# Substitutions in a nanobody designed against RelE/StbE

The target was the mRNA interferase RelE/StbE from Streptomyces.

Target sequence: MATYEIRFVTEAARQRDSLPAGARRELEKALKEMKANPFKKGKKGSNEVWYWDFGSTGQIMYLVSNRIVTVTVLRLTYV

Starting nanobody, numbered sequentially along the chain: QLQLVESGGGLVQPGGSLRLSCEASGFTVSDYVVGWYRQAPGKQRELVAFIVPVGITYYADSVKGRFTISRDNAKNTVYLQMNSLRPEDTAIYYCAAEDVLGPEYSVYWGKGTPVTVSS

The predicted pose of the binder on its target:
Amino acid sequence: MATYEIRFVTEAARQRDSLPAGARRELEKALKEMKANPFKKGKKGSNEVWYWDFGSTGQIMYLVSNRIVTVTVLRLTYV
Amino acid sequence: QLQLVESGGGLVQPGGSLRLSCEASGFTVSDYVVGWYRQAPGKQRELVAFIVPVGITYYADSVKGRFTISRDNAKNTVYLQMNSLRPEDTAIYYCAAEDVLGPEYSVYWGKGTPVTVSS
């Protein structure tokens, strides 16, 4: 079974590093699930962009490449 | 050599418009996440907009509705059309290309183009 590499673009990495500790733990849980199957709880949006909820108010915006087996996080939203 | 060259910055009055260009050489811009960032004196660099390989765009709330990012693949160039400019848009604007589809992740930054919005 493939394990997806998680990549963060510059803005997403900044957002991740700015999360409160509780939200950061919820993000890490979501990332672990995405590594195994980025489609399982993903919601496909327009133009090949995917969304995955984390915690009660968080959302991950990401791309999937099956060719290089990667998930690229483009943006995090957290309230 | 792999390069990003920004151009189009300058001095403009409030309410005016500018178009920034980010020309890439040494790689195909449509294979990258290309973003515009800006940094005002004394502030942290912030995202303005990005365009992804499939053509989806994203904008920071502070510029949404006023700025438009676009890509011309024939010229290997990404643009930022800035309308209804405000003094708070004053900053050095940087282009960045992020290799999200390559075997290893990498980021290339331009040197920046200054934009001043002032009477």
């Amino acid at each position: 079974m493939a394990t997806y590499e998680i990549r963060f673009v510059t803005e997403a990495a900044r957002q991740r590093d700015s999360l409160p500790a509780g939200a950061r733990r919820e993000l890490e849980k979501a990332l672990k699930e995405m590594k195994a199957n980025p489609f399982k709880k993903g919601k496909k949006g327009s133009n090949e962009v995917w969304y995955w909820d984390f915690g009660s108010t968080g959302q991950i915006m990401y791309l999937v490449s099956n060719r290089i087996v990667t998930v690229t996080v483009l943006r995090l939203t957290y309230v | 050599q792999l390069q990003l060259v920004e151009s189009g910055g300058g001095l403009v009055q409030p309410g005016g418009s500018l178009r920034l260009s980010c020309e890439a050489s040494g790689f195909t811009v449509s294979d990258y996440v290309v973003g515009w960032y800006r940094q005002a004196p004394g502030k942290q660099r912030e995202l303005v907009a990005f365009i992804v390989p499939v053509g989806i765009t994203y904008y920071a709330d502070s510029v949404k509705g006023r700025f438009t990012i676009s890509r011309d693949n024939a010229k290997n160039t990404v643009y930022l059309q800035m309308n209804s400019l405000r003094p708070e848009d004053t900053a050095i604007y940087y282009c960045a290309a992020e290799d999200v589809l390559g075997p290893e992740y990498s980021v290339y930054w331009g040197k920046g183009t200054p934009v001043t919005v002032s009477s």

Nothing was measured in the lab: all structures were predicted, and each effect was judged from the computed interface.

Trial 1. I56Y+Y58T scored above the starting design and became the running best. In CDR2, Ile56 had rested against target Asn47 and Val49, whereas the larger Tyr56 reached Val49 and Met61. Thr58 kept the hydrogen bond to target Arg75 but lost the old ring's packing, and binder Tyr105 gained a hydrogen bond to the target's Thr10 backbone. Neither substitution could be credited alone.

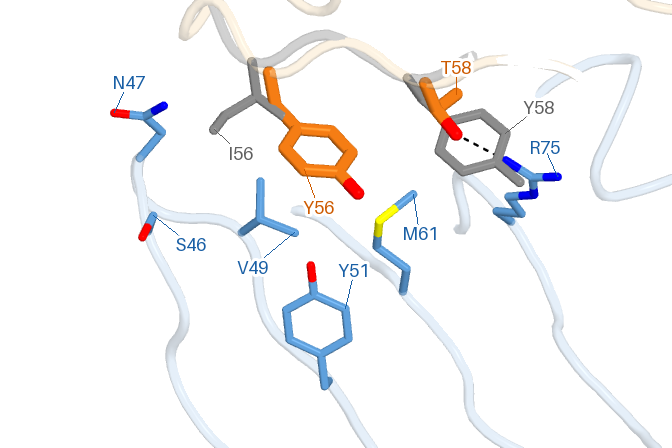
I56Y+Y58T, with old side chains in gray, new ones in orange, and target residues including Val49, Met61 and Arg75 in blue. Throughout, dashed lines are the polar contacts of just the one model drawn; only those that persist from model to model count as bonds in the text.

Trial 2. V33Y+F50Y scored far below the running best. Val33 in CDR1 had only grazed target Val9 and Leu74, while Phe50 in CDR2 had packed against Leu74. The variant could not be placed reliably on the target, so no new contacts were available to explain the drop.

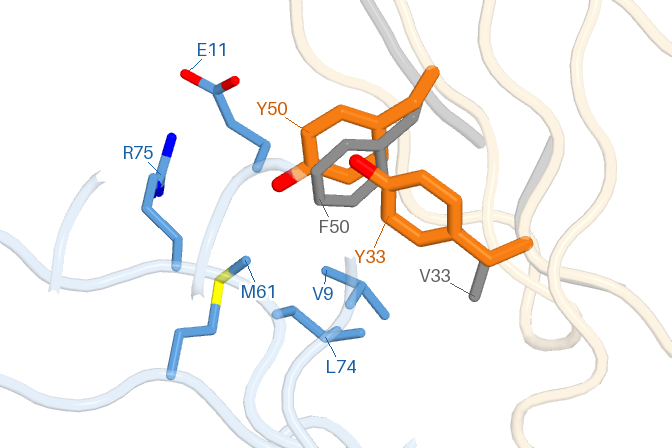
V33Y+F50Y with target Val9, Glu11, Met61, Leu74 and Arg75.

Trial 3. Y56L+E98M+E104L underperformed heavily in silico, and its binding mode was uncertain. Binder Tyr56 had covered target Val49 and Met61. In CDR3, Glu104 had scarcely met target Arg7, but Glu98 had hydrogen-bonded to both the backbone and side chain of target Thr10. Methionine cannot replace a carboxylate's bonds, which offered one plausible cause.

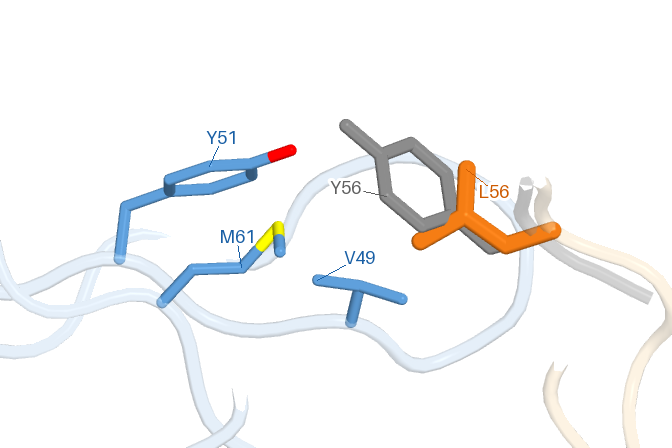
Y56L laid onto the earlier design's pose, with target Val49, Tyr51 and Met61.

Trial 4. With Y59G+V100L+P103D, the nanobody was expected to be a much weaker binder. Gly59 in CDR2 lost a marginal contact with target Arg75. In CDR3, Leu100 and Asp103 retained their backbone hydrogen bonds to target Arg7, and Leu100 still touched target Thr72. The contacts explained little, though adding glycine and removing proline may have loosened the backbone.

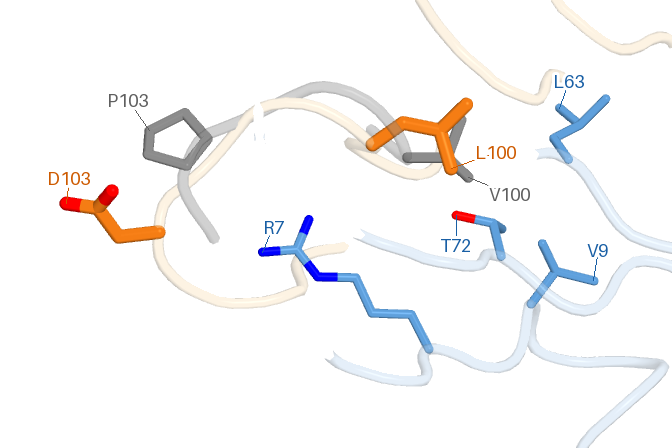
V100L+P103D with target Arg7, Val9, Leu63 and Thr72.

Trial 5. F50S+L101S+G102W scored far below the running best and gave no dependable model of the complex. Binder Phe50 had leaned on target Leu74, while the backbones of binder Leu101 and Gly102 had hydrogen-bonded to target Arg67 and Arg7, respectively. Lost hydrophobic packing or new bulk in CDR3 could each have contributed.

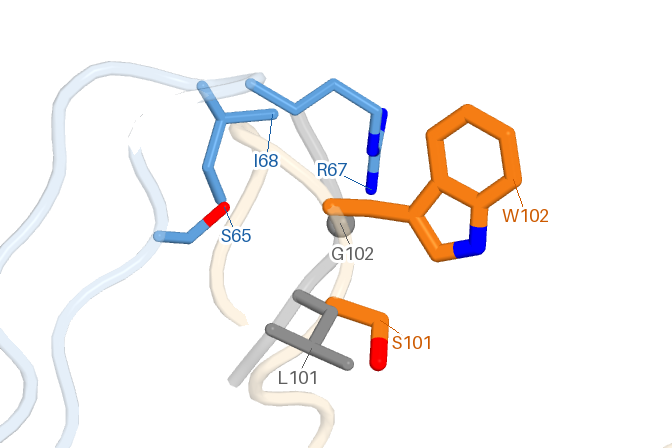
L101S+G102W with target Ser65, Arg67 and Ile68.

Trial 6. V54S outperformed the running best in silico and was carried forward. Val54 in CDR2 had simply packed against target Asn47; Ser54 kept that contact and added a hydrogen bond to its backbone. Binder Tyr56 also reached Asn47, while binder Tyr105 lost its bond to target Thr10. A small hydroxyl side chain appeared to suit this polar target loop.

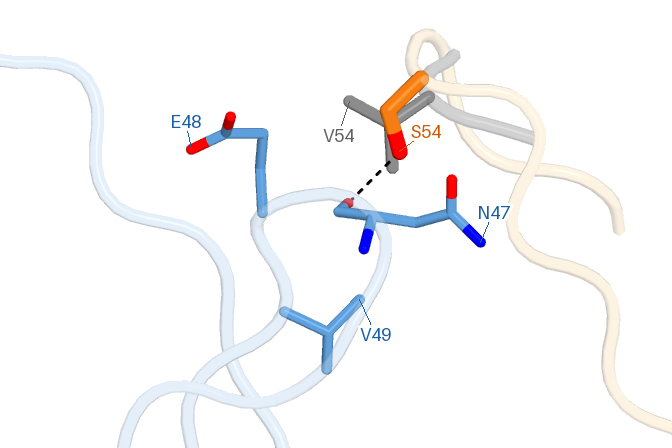
V54S beside target Asn47, Glu48 and Val49.

Trial 7. P53W+V100Q+P103W was expected to be a far weaker binder. Trp53 in CDR2 reached target Leu63 and Thr72, binder Gln100 added contacts with target Val9 and the Phe8 backbone, and binder Trp103 kept the backbone bond to target Arg7. Binder Tyr59 lost a backbone hydrogen bond to target Arg75. The mostly richer contacts did not explain the result; replacing two prolines may have cost loop rigidity.

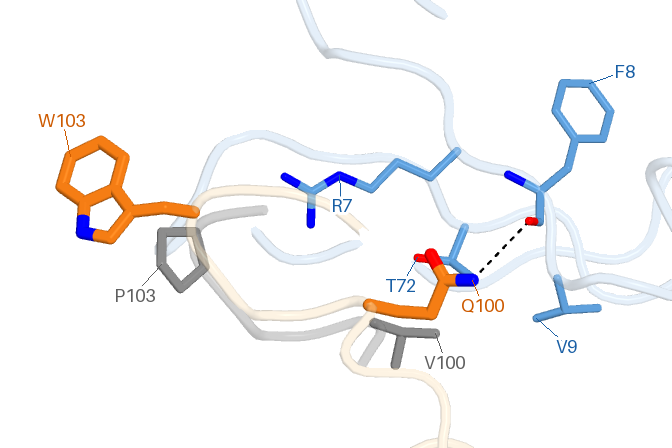
V100Q+P103W with target Arg7, Phe8, Val9 and Thr72.

Trial 8. F50W scored far below the running best. Like phenylalanine, binder Trp50 lay against target Leu74, and it also reached Met61, but the binder's Tyr59 backbone lost its bond to target Arg75. The larger ring may have fitted only by displacing its neighbors.

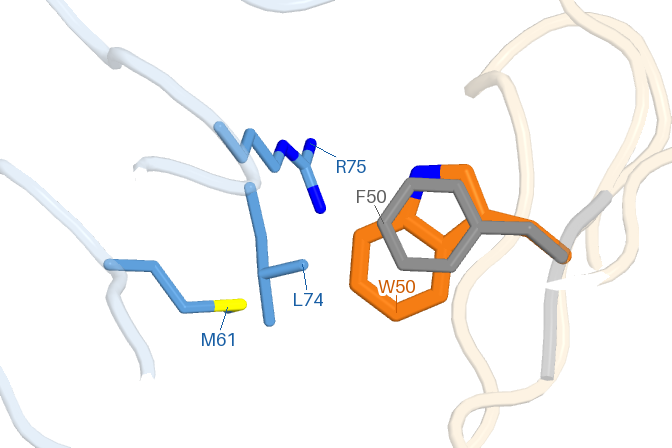
F50W with target Met61, Leu74 and Arg75.

Trial 9. G102S+P103D underperformed in silico. Both CDR3 positions kept their backbone hydrogen bonds to target Arg7, but nearby binder Val100 lost its own. Asp103 formed no salt bridge with the arginine, so proline's backbone restraint was perhaps given up for nothing.

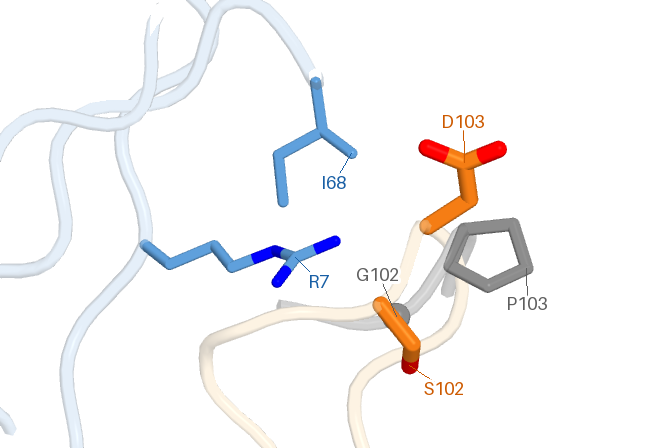
G102S+P103D beside target Arg7 and Ile68.

Trial 10. T58D scored about level with the running best and was not kept. Binder Thr58's hydrogen bond to target Arg75 became a salt bridge with Asp58. Binder Val33 gained packing against target Leu74, while binder Val100 lost its backbone bond to target Arg7. The gains and the loss may have cancelled.

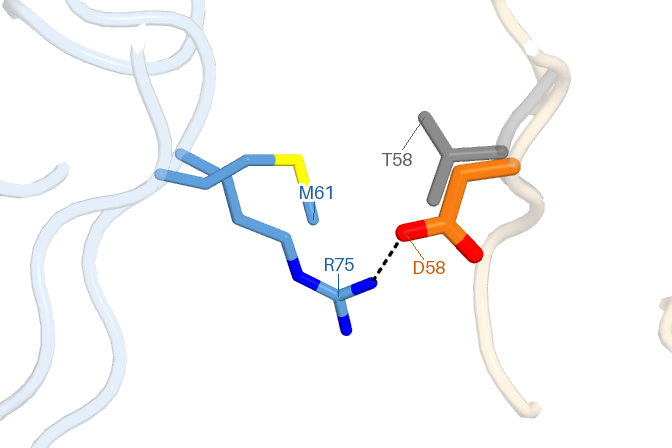
T58D with target Met61 and Arg75.

Trial 11. Y56F was expected to be a stronger binder and became the running best. Binder Phe56 still covered target Asn47, Val49 and Met61, giving up tyrosine's hydrogen bond to target Tyr51. Binder Phe50 and Thr58 both gained packing against target Arg75. The ring seemed to be the useful part, perhaps settling better on this largely nonpolar patch without a hydroxyl.

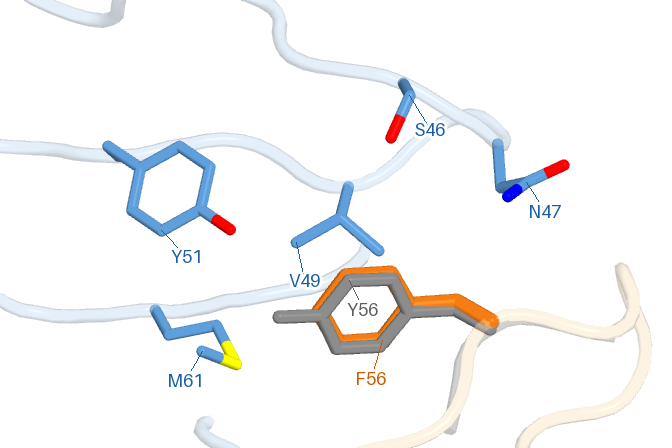
Y56F among target Asn47, Val49, Tyr51 and Met61.

Trial 12. S54T+Y59W roughly matched the running best in silico and was set aside. Binder Thr54 preserved the hydrogen bond to the target's Asn47 backbone, although its packing shifted from Asn47 to Glu48. Binder Trp59 bonded to target Arg75 through its backbone, as tyrosine had. The survival of both bonds was consistent with the unchanged outcome.

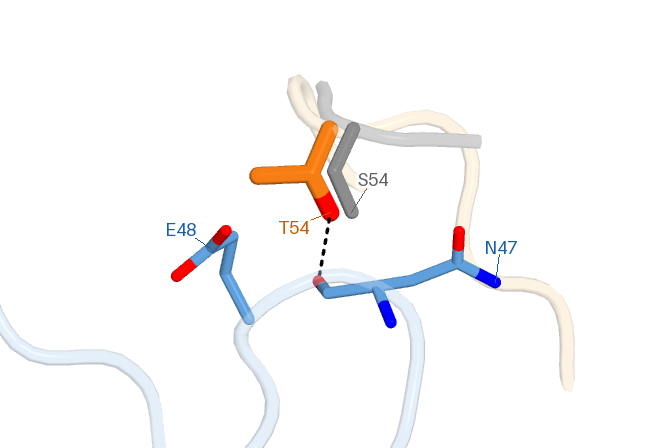
S54T beside target Asn47 and Glu48.

Trial 13. V33Y+T58D+G102S scored above the running best, and all three substitutions were carried forward. Binder Tyr33 packed against target Val9 and Leu74, where valine had only brushed Leu74. Binder Asp58 formed the salt bridge with target Arg75, and binder Ser102 kept the backbone bond to target Arg7. Elsewhere on the binder, Pro103 reached target Ile68, Tyr37 left target Thr10, Phe50 and Tyr59 lost contact with Arg75, and Lys64 brought a like charge near it. Since T58D alone had been neutral, Tyr33 was a plausible contributor, though it was not isolated. Its acceptance here cast suspicion on F50Y, or the pairing of tyrosines, in trial 2.

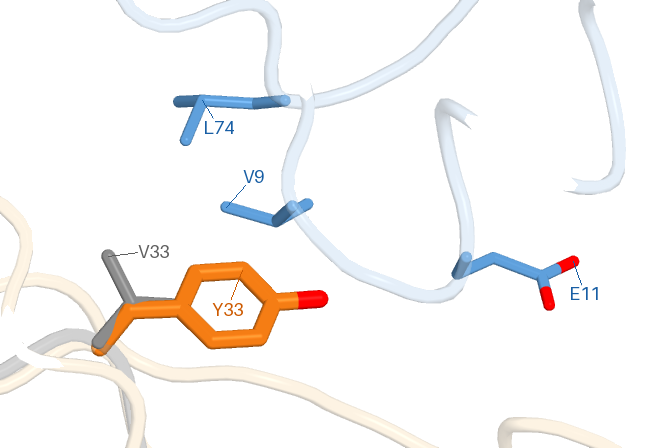
V33Y with target Val9, Glu11 and Leu74.

Trial 14. F50V underperformed by a wide margin in silico. Binder Val50 made no lasting contact with the target, and binder Val52 also lost its hold on target Leu74. Together with F50W, this suggested a closely sized site, with valine too short and tryptophan too bulky.

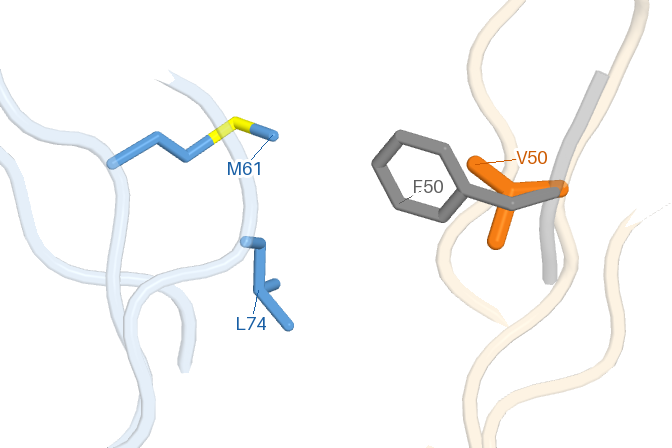
F50V with target Met61 and Leu74.

Trial 15. After S102W, the nanobody was expected to be a much weaker binder. The backbone hydrogen bond to target Arg7 persisted, so the contacts did not account for the drop. Glycine and serine had both been accommodated, suggesting that this part of CDR3 had little tolerance for bulk.

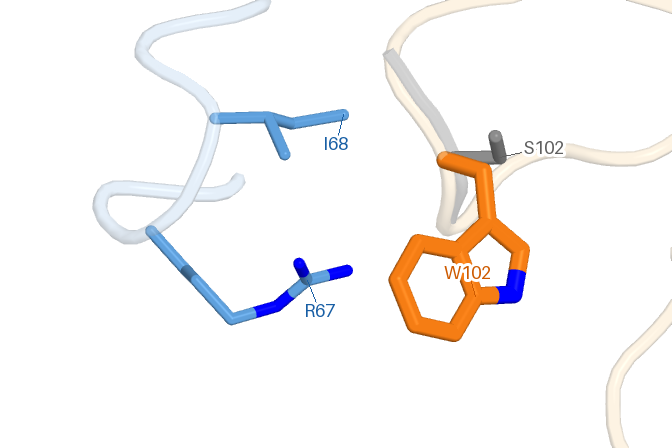
S102W beside target Arg67 and Ile68.

Trial 16. Y33V+D58N scored below the running best. Binder Val33 still touched target Leu74 but no longer Val9, and neutral Asn58 offered target Arg75 a hydrogen bond in place of the salt bridge. Either loss, or both, could have mattered.

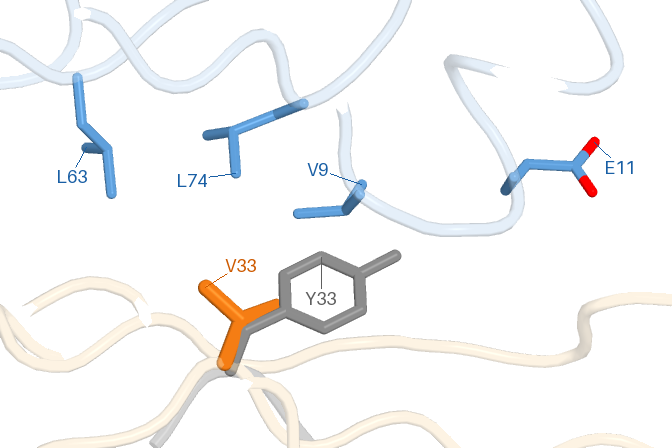
Y33V with target Val9, Glu11, Leu63 and Leu74.

Trial 17. D58L greatly underperformed the running best in silico. Binder Leu58 exchanged the salt bridge for packing against target Met61 and Arg75. Binder Tyr33 and Tyr37 gained contacts, but in CDR2 Val52 came away from target Leu74, and Ser54 from target Asn47. A polar partner for Arg75 may have helped keep the whole loop seated.

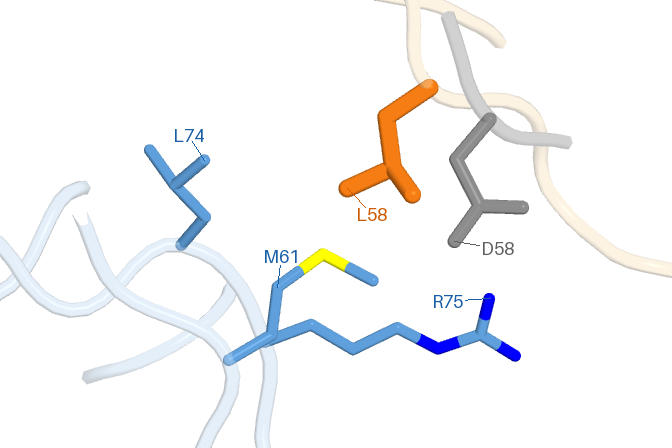
D58L with target Met61, Leu74 and Arg75.

Trial 18. P53M was expected to be a weaker binder. Binder Pro53 had made no consistent target contact, and Met53 only skimmed target Leu63. Proline's value probably lay in shaping CDR2, which so slight a contact could not replace.

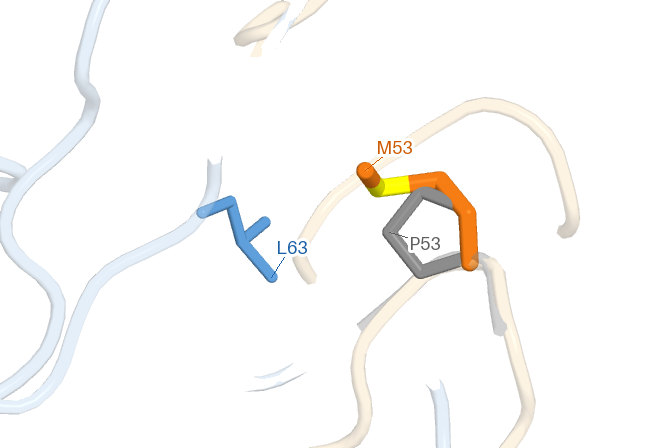
P53M beside target Leu63.

Trial 19. Y33D+L101R+P103V scored far below the running best, and no trustworthy binding mode emerged. Binder Tyr33 had covered target Val9 and Leu74, while the backbones of binder Leu101 and Pro103 had bonded to target Arg67 and Arg7, respectively. An acid on a hydrophobic patch, a positive charge near arginines and the loss of proline were all possible causes.

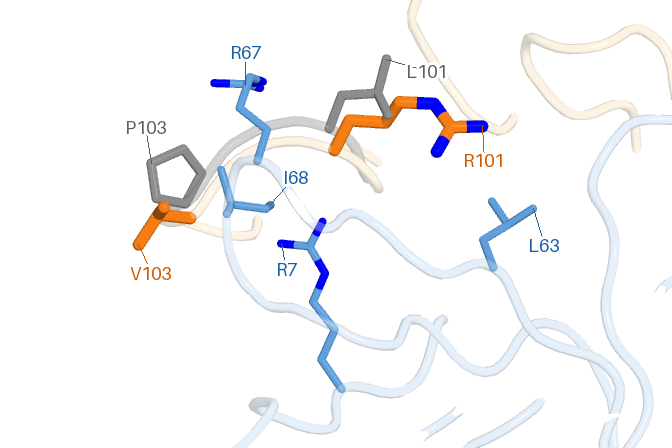
L101R+P103V with target Arg7, Leu63, Arg67 and Ile68.

The best design overall came from trial 13 and carried V33Y+V54S+I56F+Y58D+G102S relative to the start. It scored far above the starting nanobody, and its interface was predicted with confidence.

Final sequence: QLQLVESGGGLVQPGGSLRLSCEASGFTVSDYYVGWYRQAPGKQRELVAFIVPSGFTDYADSVKGRFTISRDNAKNTVYLQMNSLRPEDTAIYYCAAEDVLSPEYSVYWGKGTPVTVSS

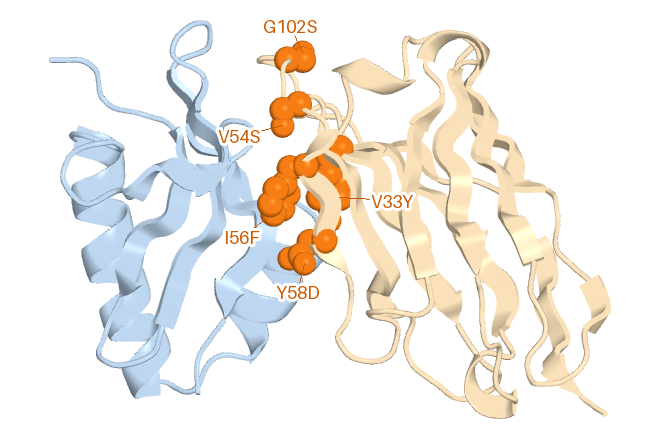
The final complex, with the target in pale blue, the binder in pale orange, and side chains that differ from the start as orange spheres.

The predictions favored hydrophobic cover for the target's nonpolar residues: binder Tyr33 on Val9 and Leu74, binder Phe50 and Val52 on Leu74, and binder Phe56 on Val49 and Met61. Around these, they favored a small hydroxyl side chain at binder position 54 for the target's Asn47 backbone, and aspartate or threonine at 58 for target Arg75. In CDR3, the best design kept Glu98 bonded to target Thr10, a small residue at 102, and backbone bonds to target Arg7 and Arg67.

The predictions disfavored resizing binder Phe50, leucine at 58, tryptophan at 102 and replacing Pro53. Variants lacking binder Glu98 or Pro103 also fared worse, although neither was changed alone. Extra contacts from larger side chains were not enough to predict a stronger binder.